The surface that this nanobody covered on the LPS-assembly lipoprotein of Rhodospirillales was mostly β-sheet: an exposed strand, the loop following it and parts of neighbouring strands, with a few helical residues at the margin. It mixed hydrophobic side chains with glutamates and arginines.

Target sequence: MPRTPSTPLASGLHRLAAAWVLGAALALGGCGFQPMYGSHSTSAEAENLLGSVAIGPIGKDRTAQILRNDLIDKISAGRSAQNPRFRLDVQLETIELGGLIQTDSSITRYTVTMRGKISLVDLGSGQMVMNELARATTAYNVPQSEYGAIAAQQDAYRRASGQLADEIRSRIASYLETRPRN

Starting nanobody: EVQLVESGGGLVQPGRSLTLSCAASGFSIEGQVLGWYRQAPGKQRELVAAIFEEITRYADSVKGRFTISRDNAKNSIYLQMNSLRPEDTALYYCAIWVVGRLILRITDPPDYWGQGTQVTVSS

Modelled complex:
């Protein structure tokens, strides 16, 4: 039963539907059309949208909590989004290579890789709009001092977490800069 | 069922080279930590090489002589062993650490082991 509205919405609805279909088609076909290598670190609009990204829980261990705090600091300016438009989920793996036994007590070098499988979900549509693998690798030497070994390891994990968070922010900002509008 | 099958072992003279292969089935090696252990007679099993993506690590006793690699398309792990010495005589095992823990170290036990291939270096 068409209520002739006090607004003639029927013609506007066709235009909106057509624009929506056209926008969806461009989004689907545009996945391979991101030729820009420019450093679009953050536009004002993309920076505002970063504040609308809620950071999901990552895990209960210390490394996961460090990364989550780094992500909150770098993406949502230290606060969780109150009315989020997106949710970032990260599955974190930490790989430490090294630790083979040395017979001469020499300093051993370790590499720490933090690898995050990231998913960005548009909470309006419920669809995953980003599914990528990001990583950061740092290294540390284990000095002969017991005090220095613990500090070196902790510093490497902190550096890897910060670098991973920067990489994740950069990818989200790039998506937000180039996504279909509306 | 996950299976790791090593091959390429044998008897070789000192100074020669040998390439070990490890074919994985029932499981993709892509994105995992991969390694080779060896166990000499009367000795404990030791890790000789490990690889994660482009990052490699070697025991000091084999550094510069052994090279670990992988081929994700063939689901296979390799160990190139050059300048072989009698002390390299051992049963060689490939190993996989499944990436999915929040923290994984190659000092942790691997999740899967192969059955081993014998390498004997003798005059």
């Amino acid at each position: 039963m068409p209520r002739t509205p006090s607004t003639p919405l029927a013609s506007g609805l066709h235009r909106l539907a057509a624009a929506w279909v056209l926008g969806a088609a461009l989004a689907l076909g545009g996945c391979g059309f991101q030729p820009m290598y420019g450093s679009h670190s953050t536009s004002a609009e993309a920076e505002n949208l970063l504040g609308s990204v809620a950071i999901g829980p990552i895990g209960k261990d210390r490394t996961a909590q460090i990364l989550r705090n780094d992500l909150i600091d770098k993406i949502s300016a230290g606060r969780s989004a109150q009315n989020p438009r997106f949710r970032l989920d990260v599955q974190l793996e930490t790989i430490e290579l090294g630790g083979l036994i040395q017979t001469d007590s020499s300093i051993t070098r370790y590499t720490v890789t933090m690898r995050g499988k990231i998913s960005l979900v548009d909470l309006g549509s419920g669809q995953m709009v980003m599914n990528e693998l990001a990583r950061a690798t740092t290294a540390y030497n284990v000095p002969q001092s017991e005090y220095g070994a613990i500090a070196a390891q902790q510093d490497a994990y902190r550096r890897a977490s910060g670098q991973l968070a920067d990489e994740i922010r950069s990818r989200i900002a790039s998506y937000l800069e180039t996504r279909p509008r509306n | 069922e996950v299976q790791l099958v090593e091959s390429g072992g044998g008897l070789v003279q000192p100074g020669r080279s040998l390439t070990l292969s490890c074919a994985a089935s029932g499981f993709s090696i892509e994105g995992q930590v991969l390694g080779w252990y060896r166990q000499a007679p009367g000795k404990q099993r030791e890790l000789v090489a490990a690889i994660f993506e482009e990052i490699t690590r070697y025991a000091d006793s084999v550094k510069g002589r052994f090279t670990i690699s992988r081929d994700n398309a063939k689901n296979s792990i390799y160990l190139q062993m050059n300048s072989l010495r009698p002390e390299d005589t051992a049963l060689y095992y490939c190993a996989i650490w499944v990436v999915g823990r929040l923290i994984l170290r190659i000092t942790d036990p691997p999740d899967y082991w192969g059955q081993g291939t014998q390498v004997t270096v003798s005059s």

Residues are numbered sequentially along each chain, not by an antibody scheme. All structures and outcomes here were computed, and no affinity was measured.

In the starting model, the binder's CDR3 ran alongside the target strand, forming backbone hydrogen bonds with its Thr94 and Glu96. CDR2 covered target Ile95 and Leu97 and made salt bridges to target Arg115 and Arg135, while the framework met the loop around target Leu100. Each design was made from, and compared with, the best sequence so far, called the current lead.

The first design carried G100R, in CDR3, where the binder's glycine had only grazed target Glu93. The mutation was predicted to be deleterious. No reliable binding pose emerged, so there were no new contacts to inspect. Glycine permits backbone angles that other residues find costly, and the loop may have needed that freedom.

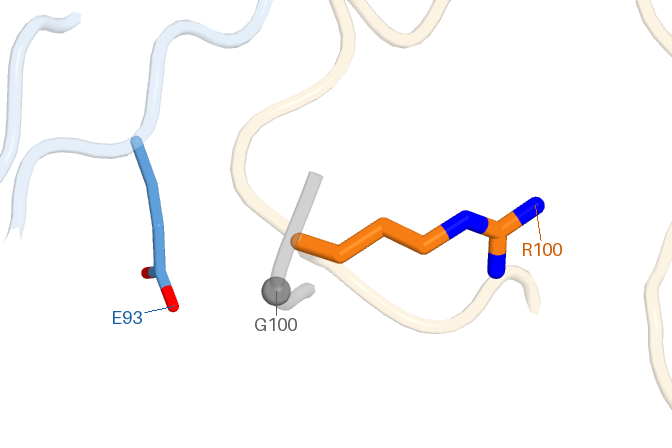
G100R is shown beside target Glu93, with the old side chain in gray, the new one in orange and target residues in blue, as in all the close-ups. Dashes in these pictures mark polar contacts in a single prediction; the discussion ignores those that don't recur across predictions.

L104I altered a CDR3 leucine that rested against target Ile95 and paired its backbone with target Thr94 and Glu96. This design was expected to be a weaker binder, and its placement on the target was uncertain. Isoleucine branches closer to the backbone than leucine does, which might have disturbed the strand pairing.

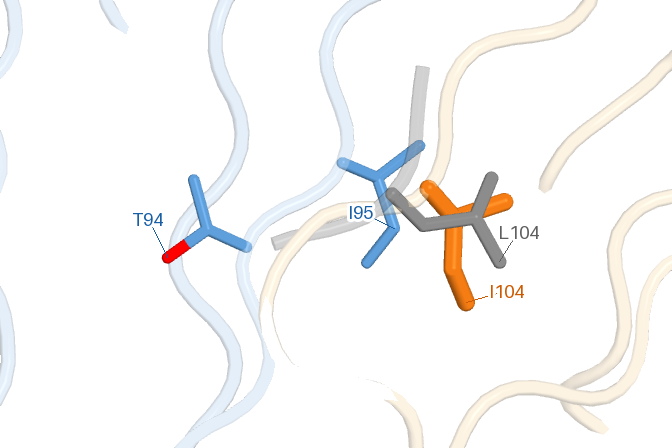
L104I is shown with target Thr94 and Ile95.

V33I, R57F, Y58M and L104F came together. Binder Arg57 had lain against target Leu97 and Gly98 and hydrogen-bonded to Leu97 and Thr111, while binder Leu104 paired with the target strand. Binder Val33 and Tyr58 made only glancing contacts. The result was a predicted loss, with no dependable model of the complex and no way to assign blame to one mutation.

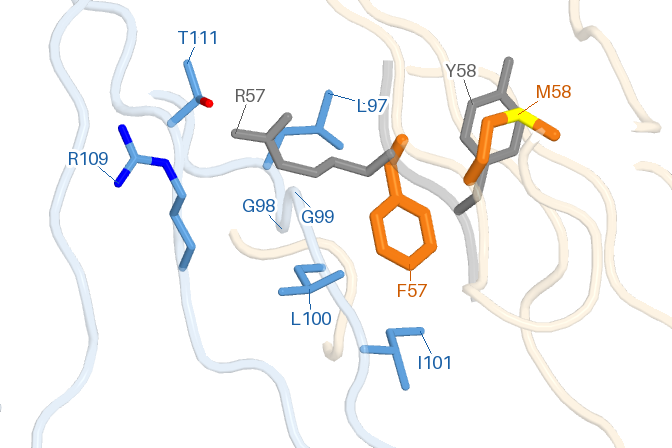
R57F and Y58M appear near target Leu97 to Ile101 and Thr111.

R57A trimmed the same CDR2 arginine, whose hydrogen bonds went to target Thr111 and the backbone of target Leu97. The mutation was predicted to be neutral and was not kept. Alanine lost both bonds but still touched target Leu97 and Gly98, suggesting that the arginine's polar contacts had brought little net benefit.

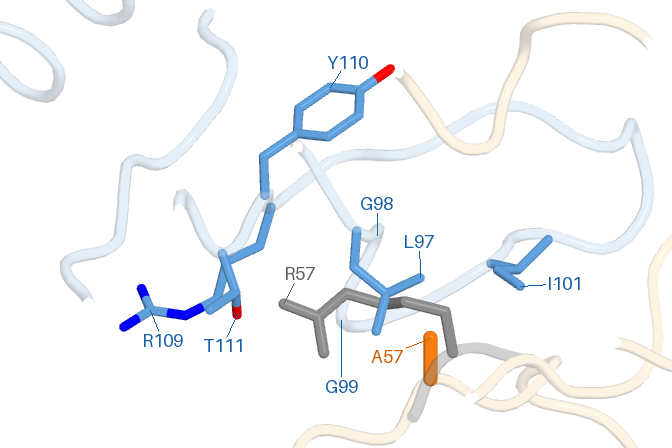
R57A is drawn with target residues including Leu97, Gly98 and Thr111.

F52Q replaced a CDR2 phenylalanine that lay across target Ile95, Leu97, Thr113 and Arg115. It was expected to reduce affinity, and the binder could not be placed with confidence. A flexible, neutral amide probably gave up the ring's packing without offering anything in exchange.

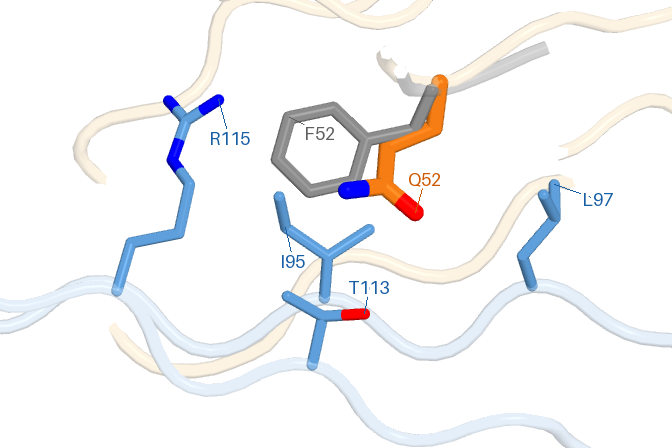
F52Q is shown among target Ile95, Leu97, Thr113 and Arg115.

F52Y added a hydroxyl to the ring covering those same target residues. The prediction was a loss of affinity, and no trustworthy pose was obtained. Aromatic character alone seemed insufficient, perhaps because the hydroxyl lacked room or a hydrogen-bonding partner.

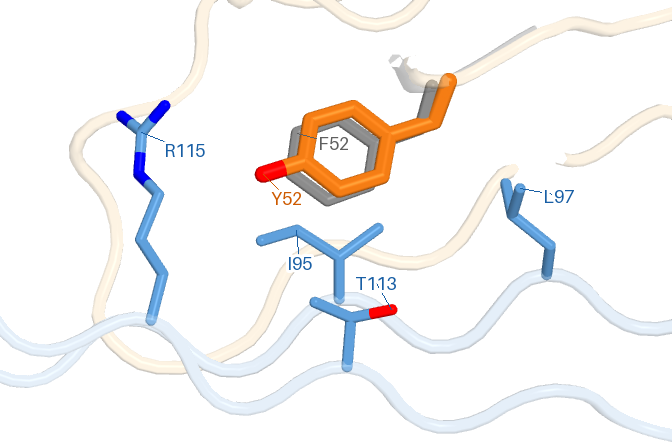
F52Y is shown among target Ile95, Leu97, Thr113 and Arg115.

L102G removed a CDR3 side chain that touched target Asp61, at a position whose backbone bonded to target Thr94. The mutation was expected to enhance affinity, and this design became the current lead. Glycine kept the backbone pairing with Thr94, while binder Ile103 gained contact with target Thr63 and binder Ile106 formed a backbone hydrogen bond with target Glu96. Removing the bulk apparently let CDR3 settle along more of the strand.

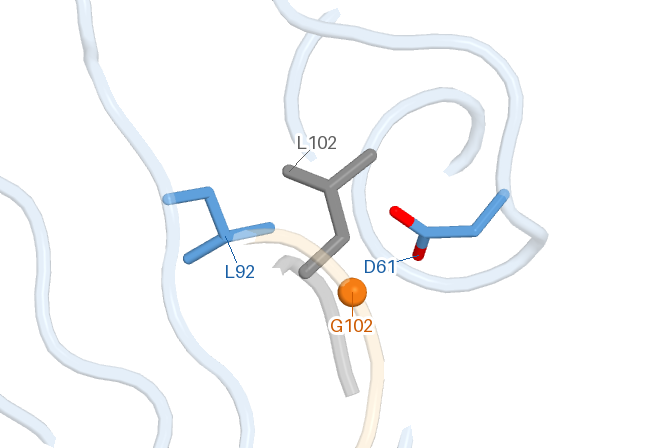
L102G appears with target Asp61 and Leu92.

G102N put a small polar side chain on that glycine, which had held target Thr94 through its backbone. A large predicted loss followed. Asparagine only brushed Thr94, binder Ile103 lost target Thr63 and Tyr157, and binder Phe52 lost target Arg115, although binder Leu104 gained contact with target Ile95. Even a modest side chain seemed to displace the loop.

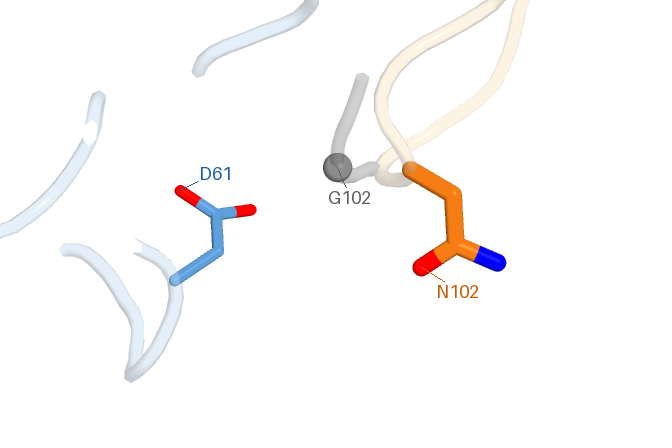
G102N is drawn beside target Asp61.

I106Y changed the CDR3 isoleucine that packed against target Leu97 and Gly98 and shared a backbone bond with target Glu96. This design was expected to be a much weaker binder. Its pose was unresolved, so the cause remained uncertain, but a large ring may have fitted poorly where the aliphatic side chain had sat.

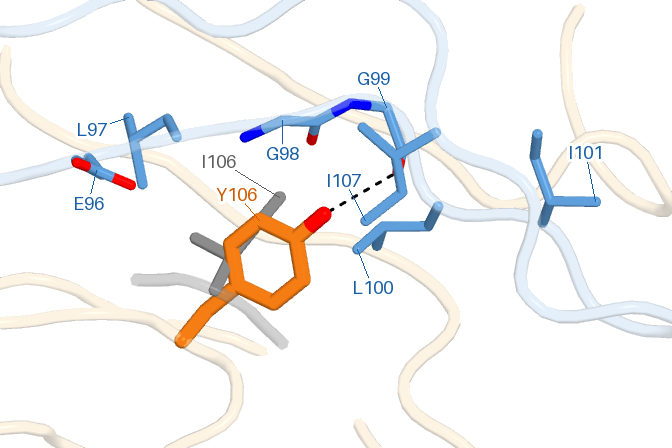
I106Y is shown along target Glu96 to Ile101, with Ile107.

Y58A, G100E, G102T and R105M were combined next. Binder Tyr58 and Gly100 had skimmed target Leu100 and Glu93, respectively, and binder Gly102 paired with target Thr94. Binder Arg105 formed a salt bridge with target Glu96 and a hydrogen bond with target Tyr140. The set was predicted to be strongly deleterious and gave no credible pose. Crowding at position 102, an acid near Glu93 and removal of the salt bridge were all plausible causes, which this design could not separate.

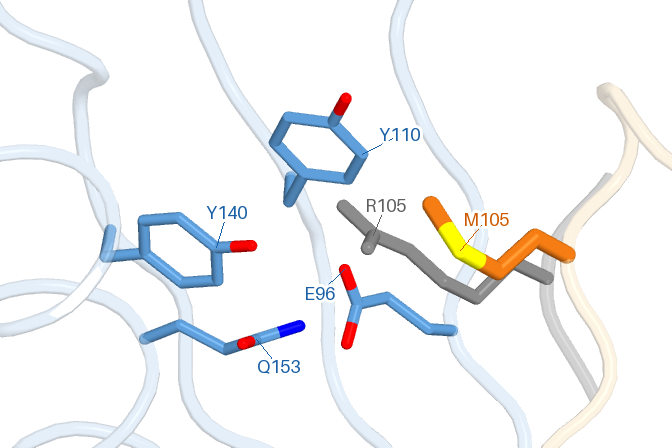
R105M appears with target Glu96, Tyr110, Tyr140 and Gln153.

R57V placed a short, branched side chain where the binder's arginine touched target Leu97 and Gly98 and hydrogen-bonded to target Thr111. It brought a predicted gain and joined L102G in the current lead. Valine kept the packing and extended it to target Gly99 and Ile101, though binder Phe52 lost target Leu97 and binder Ile106 lost target Gly98. It may have fitted against the target loop more snugly than long arginine or tiny alanine.

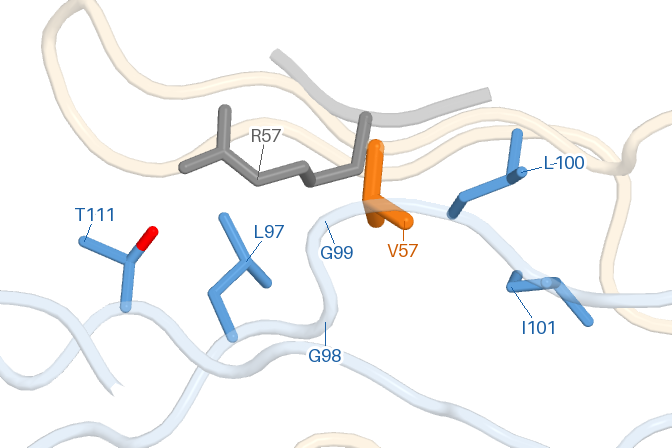
R57V is shown against target Leu97 to Ile101 and Thr111.

G102I introduced a hydrophobic side chain at the binder glycine paired with target Thr94. Affinity was expected to fall sharply. Isoleucine preserved the backbone bond and reached target Asp61, but binder Val33 lost target Ile95, and binder Leu47 and Val57 both lost target Ile101. Bulk here probably shifted the whole nanobody, buying a local contact at the cost of distant ones.

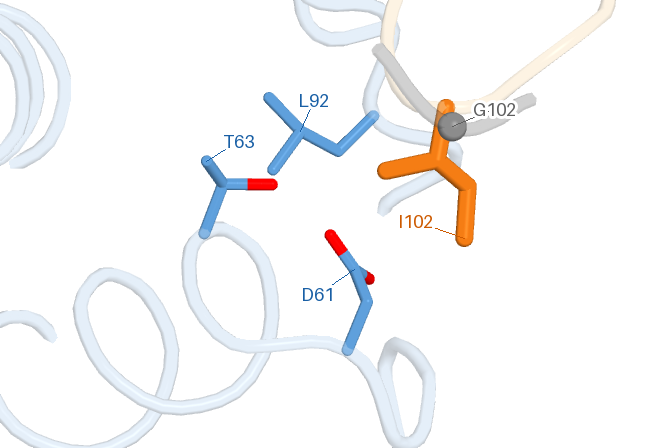
G102I is drawn with target Asp61, Thr63 and Leu92.

V99Y enlarged a CDR3 valine that sat against target Glu93 and Ile95. The mutation was predicted to be highly deleterious. Tyrosine retained both contacts and also reached target Arg115, so the contacts did not explain the result.

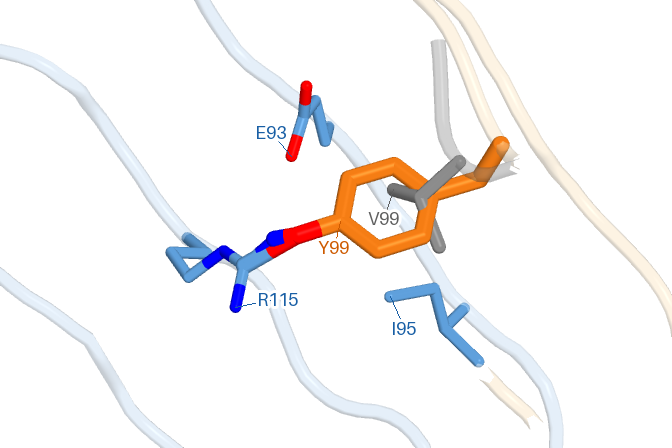
V99Y appears beside target Glu93, Ile95 and Arg115.

V57D put an acid in place of the binder valine touching target Leu97, Gly98, Gly99 and Ile101. Expected to be a stronger binder, this design became the current lead, with Gly102 retained. Aspartate hydrogen-bonded to the backbone of target Gly98 and touched target Leu100. Binder Leu47 moved from target Ile101 to Leu100, binder Phe52 regained target Leu97, and binder Arg105 bonded to target Tyr157. A short carboxylate suits an exposed backbone amide, which may explain the gain together with these adjustments.

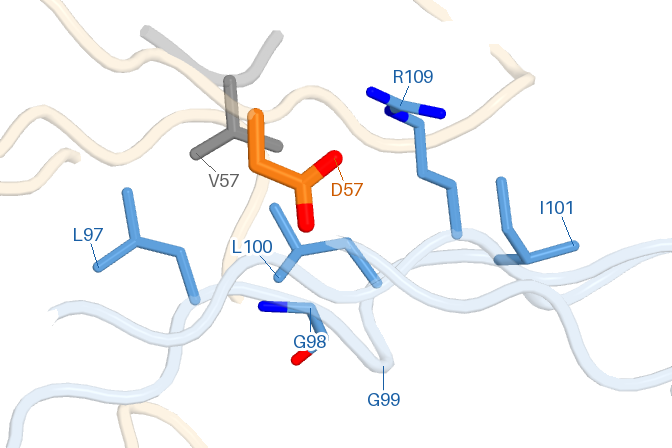
V57D is shown with target Leu97 to Ile101 and Arg109.

R105E reversed the charge of the CDR3 arginine that lay against target Glu96 and hydrogen-bonded to target Tyr157. The reversal was expected to reduce affinity. The new glutamate sat close to Glu96, and repulsion between the acids probably outweighed the contact that binder Asp57 gained with target Gly98.

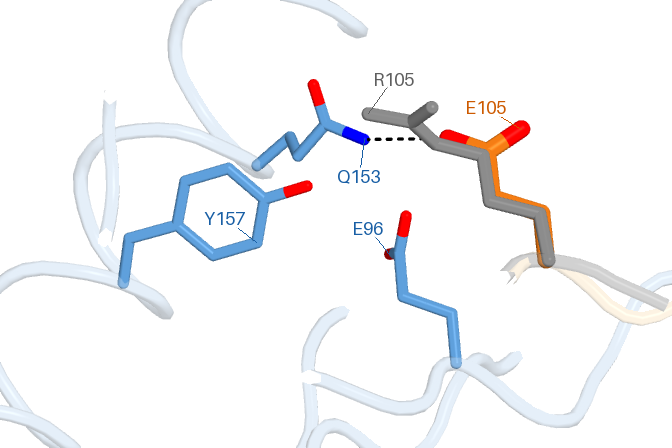
R105E is drawn near target Glu96, Gln153 and Tyr157.

D57I, W97L, R101P and T107S formed one design. Binder Asp57 had engaged target Gly98 and Leu100, whereas binder Trp97 had no stable contact. Binder Arg101 grazed target Leu92 and Glu93, and binder Thr107 grazed target Gly98. Predicted affinity was about unchanged, so the current lead stayed. The new isoleucine packed along target Leu97 to Gly99, and the other new residues made little or no contact. Binder Gly102 gained a backbone bond with target Leu92, while binder Ile103 and Arg105 lost target Tyr157. Gains and losses may have cancelled.

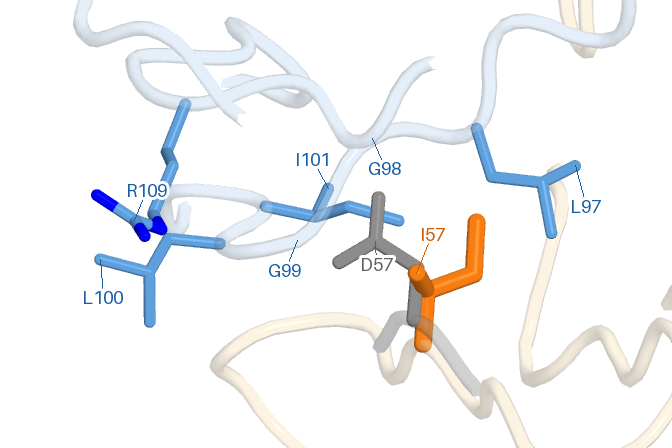
D57I appears with target Leu97 to Ile101 and Arg109.

I106K brought a charge to the binder position that packed against target Leu97, Gly98 and Leu100 and paired with the backbone of target Glu96. The predicted loss was large. Of those contacts, lysine kept only Leu100. The framework gained contact with target Ile101, but binder Val33, Phe52 and Ile103 lost target Ile95, Leu97 and Thr63, respectively. Lysine likely suited this hydrophobic patch poorly and loosened the end of the paired strand.

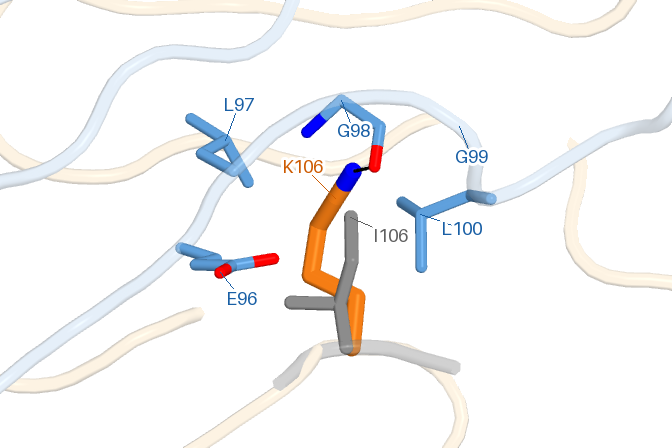
I106K is shown along target Glu96 to Leu100.

E30S, F52E, D57A and R101P were made together. Binder Phe52 had covered target Ile95, Leu97, Thr113 and Arg115, and binder Asp57 met target Gly98 and Leu100. Binder Glu30 had no lasting contact, and binder Arg101 only skimmed target Leu92 and Glu93. The combination was predicted to be beneficial and became the current lead. Binder Glu52 still touched Ile95 and formed salt bridges with target Arg115 and Arg135, which binder Glu53 gave up. Binder Ala57 touched Leu97, binder Tyr58 gained a backbone bond with target Ile101, and the new serine and proline stayed peripheral. Charge pairing might have compensated for the missing ring as glutamine could not, but no mutation was tested alone in this background.

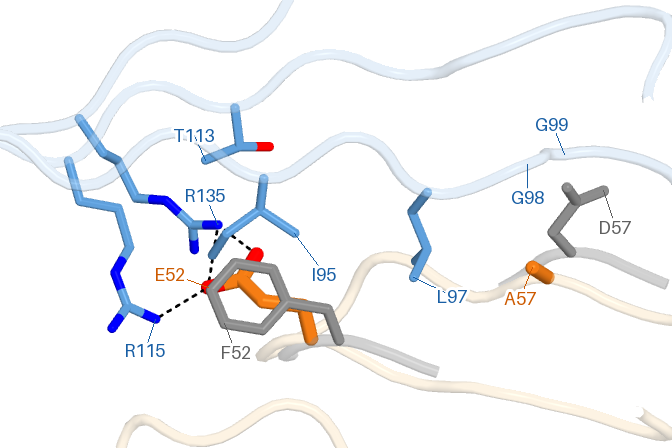
F52E and D57A are drawn with target residues including Ile95, Leu97, Arg115 and Arg135.

That design was the best overall and was expected to be a much stronger binder than the start, from which it differed by E30S, F52E, R57A, R101P and L102G. Its interface was modelled with confidence.

Final nanobody: EVQLVESGGGLVQPGRSLTLSCAASGFSISGQVLGWYRQAPGKQRELVAAIEEEITAYADSVKGRFTISRDNAKNSIYLQMNSLRPEDTALYYCAIWVVGPGILRITDPPDYWGQGTQVTVSS

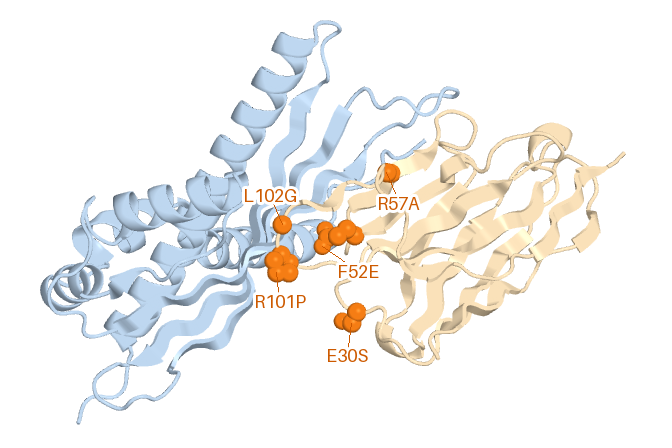
The final complex shows the target in pale blue and the binder in pale orange, with side chains that differ from the start as orange spheres.

Above all, the predictions favored a binder whose CDR3 backbone, at positions 102, 104 and 106, paired with target Thr94 and Glu96. They preferred glycine at 102, leucine at 104 and isoleucine at 106, with valine at 99 over target Ile95 and arginine at 105 beside target Glu96. Binder Ile103, never varied, packed against target Thr63 and Tyr157.

In CDR2, the predictions favored phenylalanine at 52 or, with its accompanying mutations, a glutamate facing target Arg115 and Arg135. Binder position 57 was more tolerant: aspartate and valine did best as single mutations, and alanine was accepted. The mutations to avoid, by these predictions, were any of the tested side chains at 102, arginine at 100, isoleucine at 104, tyrosine at 99, tyrosine or lysine at 106, an acid at 105, and glutamine or tyrosine at 52.